# Pairing charge and covering nonpolar surface on ribonuclease VapC

The surface of the bacterial ribonuclease VapC considered here posed a mixed chemical problem. Arginines and an aspartate lay near aliphatic and aromatic side chains. Covering nonpolar groups is generally favorable, but taking water from a charge is costly unless a polar partner replaces it, and an antibody Fv had to manage both at once.

Target sequence: MVVDTSAVLAVLLGAPPAAALVEQLHAAVQPAVAAPTRTEILLVALVKLGEVGRNRAEQFLEQQVILTIPWDQALADAAADAFQRFGRGRHPAGLNFGDCFSYALARHFRVPLLFVGDDFSRTDLPSLR

Starting Fv: VH: EVQLVQSGAEVKKPGESLRISCKGSGYTFTDFSIEWVRQMPGKGLEWMGDINPKSGVATYSPSFQGHVTISADKSISTAYLQWSSLKASDTAMYYCARPLNVETSALAYWGQGTLVTVSS VL: DIVMTQTPLSLPVTPGEPASISCKSSQSLLYEGLQFNMQTWYLQKPGQSPQLLIYWVSKRFSGVPDRFSGSGSGTDFTLKISRVEAEDVGVYYCQNVVRARLTFGQGTKLEIK

Predicted structure:
Amino acid sequence: MVVDTSAVLAVLLGAPPAAALVEQLHAAVQPAVAAPTRTEILLVALVKLGEVGRNRAEQFLEQQVILTIPWDQALADAAADAFQRFGRGRHPAGLNFGDCFSYALARHFRVPLLFVGDDFSRTDLPSLR
Amino acid sequence: EVQLVQSGAEVKKPGESLRISCKGSGYTFTDFSIEWVRQMPGKGLEWMGDINPKSGVATYSPSFQGHVTISADKSISTAYLQWSSLKASDTAMYYCARPLNVETSALAYWGQGTLVTVSS
Amino acid sequence: DIVMTQTPLSLPVTPGEPASISCKSSQSLLYEGLQFNMQTWYLQKPGQSPQLLIYWVSKRFSGVPDRFSGSGSGTDFTLKISRVEAEDVGVYYCQNVVRARLTFGQGTKLEIK
């Protein structure tokens, strides 16, 4: 299972789906984030919640045993292809820069993606629910 | 009870169009991709592409990009494989298949196959 | 491009004896610390659709006899049949996920000699 920034932030901010997201993480086979997605999570947590928020994000990733996947050229090219195909201004899915890393990792390995919102549901990724 | 039932065998001439179908039953059709696999006479299995029936978004093997169209009508739980202009080299058995679950691409459920024969 | 190579391509076997089929990828399918176990085995009996045998490298699909076992990692995968039976004849295919694509080996034809 690949985890998008939107899912992690929903848990950290206590948004309504948080409990269901944590349950899905506990059931997951090898939850993982792209290395760029880890950076996005930490930066957004810092901006929204300060240093305490960044520390909580790091602790959450550790406690949930979320693996960080190194980002090589093959995955970088896959993320660029994701934008070309599903990107904002190009496709109704409207993926932004950050979304493309989560999409590319999940599609590259054909594993599910955990997210909040509608963007990824308009791609070829399988639905978890 | 999961079943994939494909349309019957086809005999066609080069240049003709064709659409074959794969109807899923015994499960929620929009929850799983449908994969298309070609088997040329006496040859192995070749992945052609897939579709997410919920979104209607298809992905193609580079070898088939631009030659075939994969689509679905989720209202009748049916996926399609379509050629606008058949070639003699399209003579093959065509299978549809569905993954076991969303966490793997292991194809647990297969249609019976549709034999397409293209000859002059 | 990553290819899946099966050996042998033809495997004549005496009933009751073991059989082993190798499948190798041209590049490793593993990322450091990540074990997405995506390797799969199928059997296509004469005149039939393919059927799933083994997924996630070593997990038997429902109804598959325990004489079938899968193993391997990285680039090298093996299907073993501990005691071949007449009903095991057919073509065996390995399959992996390669950059979002399903990639099959060439097939191994198992025959009773």

Every structure and outcome was computed rather than measured, so the effects on binding are plausible estimates at best. Residues were numbered sequentially along each chain, without an antibody numbering scheme. Each round mutated the running best, initially the starting Fv, which could not be placed reliably on the target.

## Heavy position 55 and other loop residues

Round 1 made heavy S55T in CDR-H2, where the serine had no assignable partners. The variant was predicted to bind the target less well. Its placement remained uncertain, so no contact explained the cost of the added methyl group.

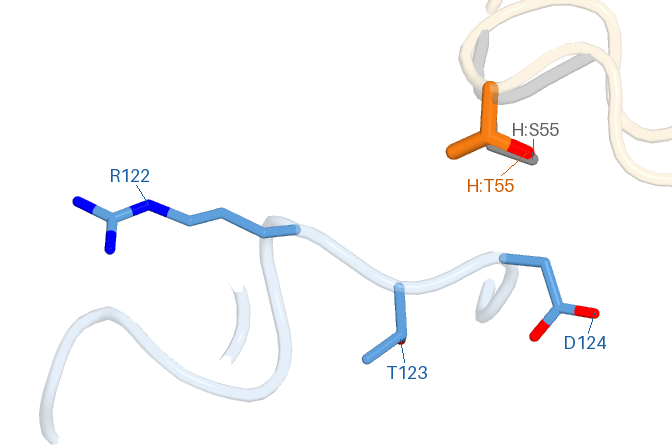
Heavy S55T near target R122, T123 and D124, with the old binder overlaid on the new pose, the old side chain gray, the new one orange and target residues blue. The close-ups each come from a single predicted structure, whose polar contacts are dashed; the text goes by what most predictions agree on, which may be fewer bonds.

Round 2 gave the same serine a longer amide side chain. Binding was evaluated for heavy S55N, which hurt it in the prediction. Again no dependable pose emerged to show why.

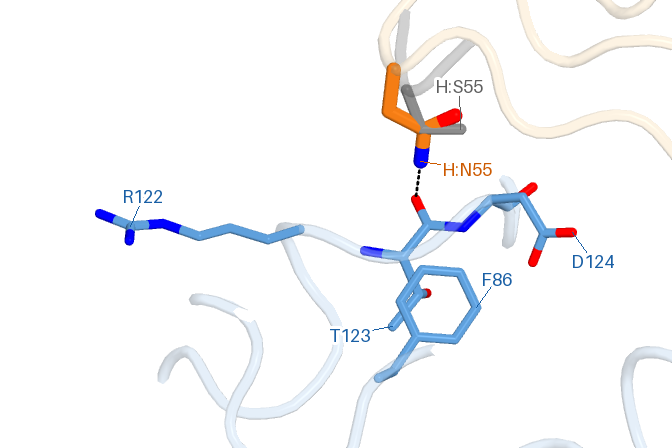
Heavy S55N near target F86, R122, T123 and D124, with the old binder overlaid on the new pose.

Round 3 tried heavy S55T + light F36A, the latter removing a CDR-L1 ring whose partners were also unknown. The predicted affinity, set against the running best, came out behind. The complex stayed ill defined, and the ring's contribution could not be separated.

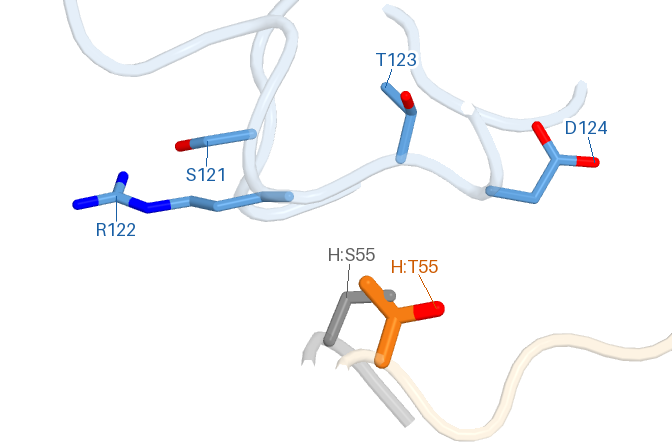
Heavy S55T beside target S121, R122, T123 and D124.

Round 4 made light G33L + Q35L + R99L, replacing CDR-L1 and CDR-L3 residues that had no established contacts. This variant was expected to bind more weakly. The added leucines did not settle the Fv into a recognizable position.

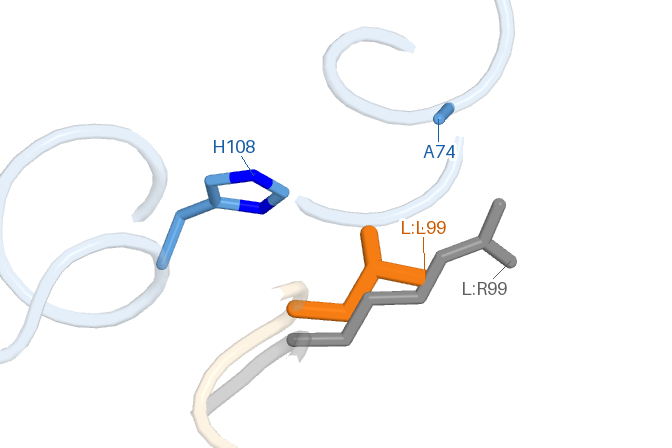
Light R99L with target A74 and H108.

Round 5 combined heavy S55T + heavy V102P + light F36P, putting prolines into CDR-H3 and CDR-L1, again at sites without known partners. When binding was computed, the combination hurt it. Proline restricts a loop's backbone, but without a trustworthy pose the cause remained open. The starting Fv was still the running best.

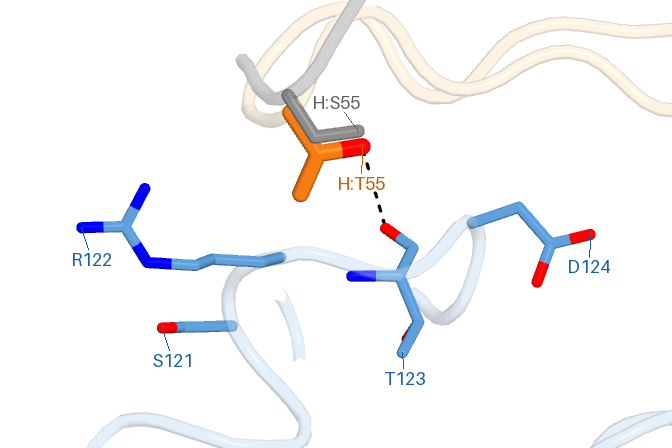
Heavy S55T with target residues S121 through D124.

## The side chains of CDR-L1 and CDR-H2

Round 6 made light L34F + N37L, replacing a CDR-L1 leucine and asparagine that had no assignable contacts. The predicted affinity came out far ahead, and the variant became the running best. The Fv now had a defined pose, with light F34 resting against target Q30, A32, I69, F109 and V111, and light L37 against target V29. Covering this largely nonpolar patch probably anchored the loop, although neither mutation was tested alone.

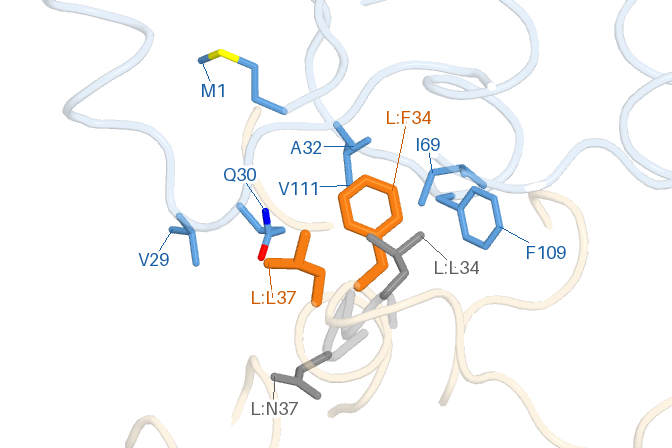
Light L34F + N37L with target M1, V29, Q30, A32, I69, F109 and V111.

Round 7 made heavy V57Q, at a CDR-H2 valine that lay against target F86 and D124. The variant was predicted to bind far worse. The defined pose disappeared, suggesting that a compact nonpolar group suited the space beside the target's ring better than a long, polar amide.

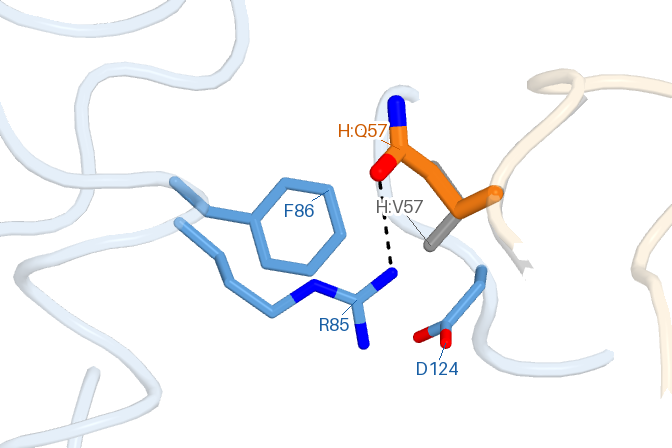
Heavy V57Q with target R85, F86 and D124.

Round 8 tried heavy S55T + light M38Q. The serine had grazed target R122, T123 and D124, while the CDR-L1 methionine leaned on target F109. In the modelled complex, the pair hurt binding. Heavy T55 pressed against target R122 and T123, and light Q38 hydrogen-bonded to the backbone of target R110. These contacts did not explain the decline, though round 1 cast some suspicion on the threonine.

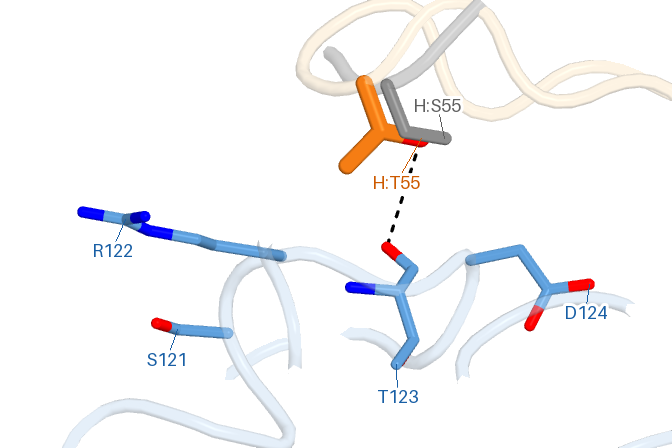
Heavy S55T alongside target S121, R122, T123 and D124.

## Across the heavy and light loops

Round 9 made heavy E103D + light L102I. The CDR-H3 glutamate had rested on target P112, and the CDR-L3 leucine on target R110. The computed affinity fell far behind the running best, and the Fv could no longer be placed reliably. Since charge and nonpolar character were preserved, side-chain reach or branching probably mattered at one or both positions.

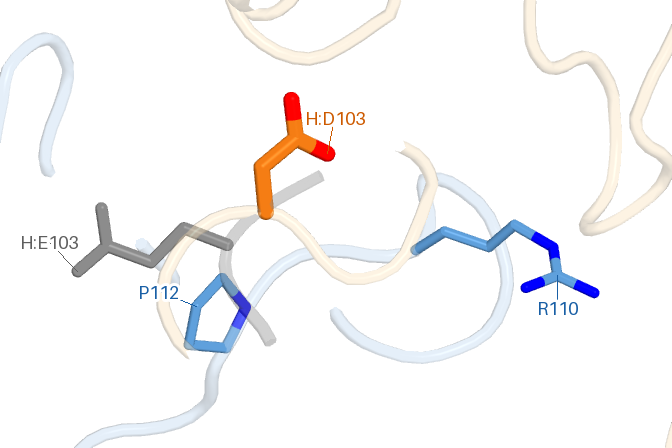
Heavy E103D with target R110 and P112.

Round 10 made light E32I, at a CDR-L1 glutamate with no persistent target partner. The variant was predicted to bind about equally and was not retained. The isoleucine found no steady partner either, and heavy V102 lost its contact with target P126. A nonpolar group with nothing to cover apparently offered little.

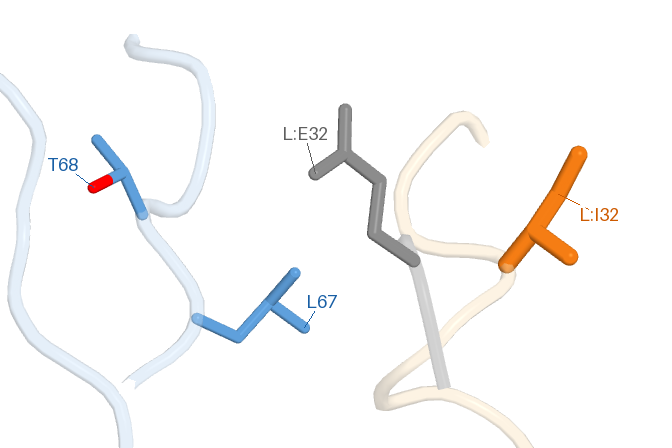
Light E32I with target L67 and T68.

Round 11 tried light F34M + F36P. Light F34 had covered target Q30, A32, I69, F109 and V111, whereas light F36 made no lasting contact. The pair neither helped nor hurt predicted binding appreciably, and the running best stood. Methionine still reached target I69, F109 and V111, while proline remained unengaged. A flexible nonpolar chain therefore seemed adequate for the patch, at least in this pairing.

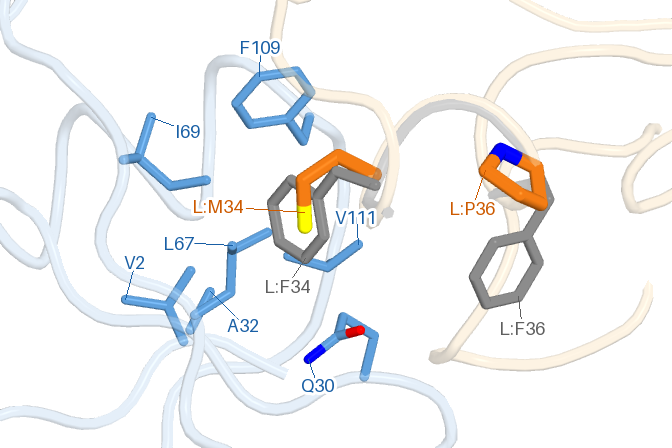
Light F34M + F36P with target V2, Q30, A32, L67, I69, F109 and V111.

Round 12 combined heavy D50E + heavy K54F + light F34Y. In CDR-H2, the aspartate had formed salt bridges with target R107 and R110, and the lysine had brushed target S127; light F34 sat on its nonpolar patch. The predicted affinity came out behind. Heavy E50 kept the salt bridges, and heavy F54 skimmed target S121. Light Y34 hydrogen-bonded to the backbone of target Q30 and lay against target Q30, A32, L67 and I69, leaving F109 and V111. Its hydroxyl may have drawn the ring off useful surface, but the heavy mutations could also have been responsible.

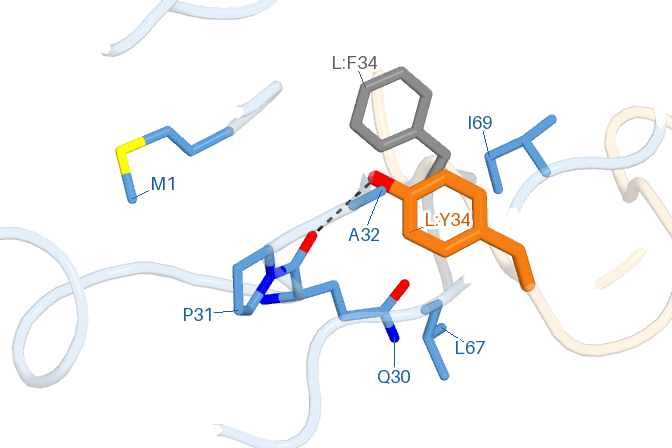
Light F34Y with target M1, Q30, P31, A32, L67 and I69, the old binder overlaid on the new pose.

## Around target R107 and R110

Round 13 made light A100G in CDR-L3. The alanine had nestled against target R107 and H108, while its backbone hydrogen-bonded to target R110 and the backbone of H108. The variant was predicted to bind better and became the running best. Glycine kept those bonds and added a backbone hydrogen bond to target R107, perhaps because losing the methyl group let the loop fit more closely.

The adjustment reached other loops. Heavy S55 and V57 gained packing against target R122 and T123, respectively, and the backbone of light G33 bonded to target Q30. Heavy T59 lost its hydrogen bond to target R107, and heavy V102 its contact with target P126.

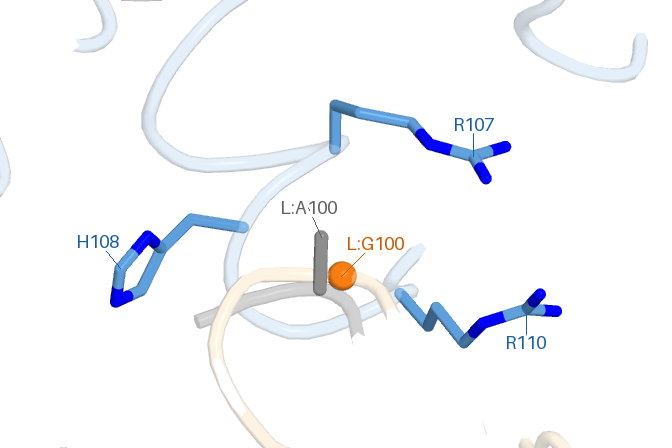
Light A100G with target R107, H108 and R110.

Round 14 made heavy E35S, at a CDR-H1 glutamate that formed a salt bridge with target R110. When binding was computed, the mutation hurt it. Serine held no steady contact, and the bond from light G33 to target Q30 also vanished. A short, neutral side chain presumably could neither reach the arginine nor offset its charge.

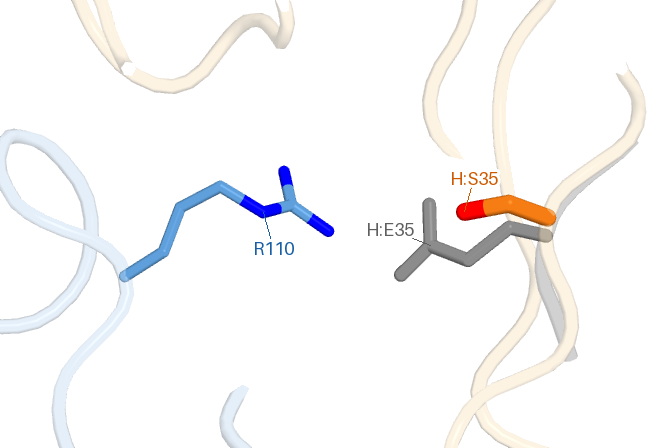
Heavy E35S with target R110.

## The margins of CDR-H2 and CDR-L1

Round 15 combined heavy K54G + light G33P + light M38Q. The lysine had only brushed target S127 and the methionine target F109, while the glycine backbone bonded to target Q30. The predicted affinity came out ahead of the running best, and the mutations were kept. Heavy G54 had no steady partner, light P33 grazed target L67, and light Q38 hydrogen-bonded to the backbone of target R110. Light Y31 lost a hydrogen bond to target D72.

The glutamine's bond, a stiffer CDR-L1 or less positive charge near an arginine-rich surface could each have contributed. None was isolated, and the same glutamine bond had accompanied a predicted loss in round 8.

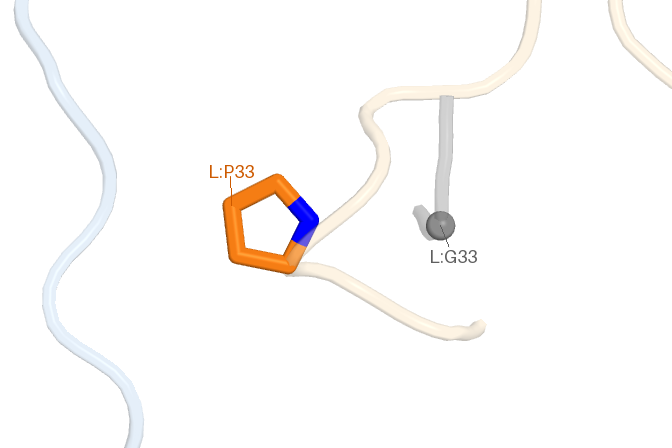
Light G33P, with the old binder overlaid on the new pose and no target residue near enough to be drawn.

## The whole interface

The best design overall came from round 15 and carried heavy K54G with light G33P + L34F + N37L + M38Q + A100G. Its modelled interface was well defined, and its predicted binding was far better than at the start.

Final Fv: VH: EVQLVQSGAEVKKPGESLRISCKGSGYTFTDFSIEWVRQMPGKGLEWMGDINPGSGVATYSPSFQGHVTISADKSISTAYLQWSSLKASDTAMYYCARPLNVETSALAYWGQGTLVTVSS VL: DIVMTQTPLSLPVTPGEPASISCKSSQSLLYEPFQFLQQTWYLQKPGQSPQLLIYWVSKRFSGVPDRFSGSGSGTDFTLKISRVEAEDVGVYYCQNVVRGRLTFGQGTKLEIK

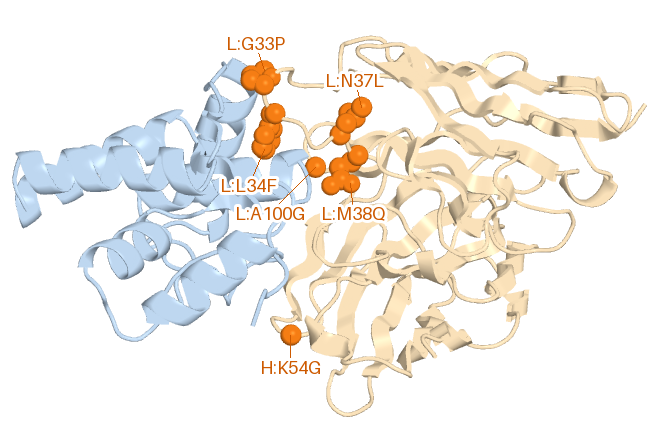
The final complex, with the target pale blue, the binder pale orange and the side chains that differed from the start as orange spheres.

The predictions favored acidic partners for the target's arginines: heavy E35 for R110, heavy D50 for R107 and R110, and heavy D31 for R129, although only heavy E35 was tested alone. Around this charged center they favored hydrogen bonds involving the backbone, made by glycine at light 100 and, less certainly, glutamine at light 38. Heavy N52, S55 and T59 supplied small polar partners for the target loop from T123 to L125.

On the nonpolar surfaces, the predictions favored phenylalanine, or possibly methionine, at light 34 against target I69 and F109, accompanied by leucine at light 37. Beside target F86 they favored a compact valine at heavy 57. They argued against glutamine there, against removing the acid at heavy 35, and against threonine or asparagine at heavy 55. Even the conservative pairing of heavy E103D + light L102I was strongly disfavored, suggesting that this target required side chains of suitable length and shape as well as suitable chemistry.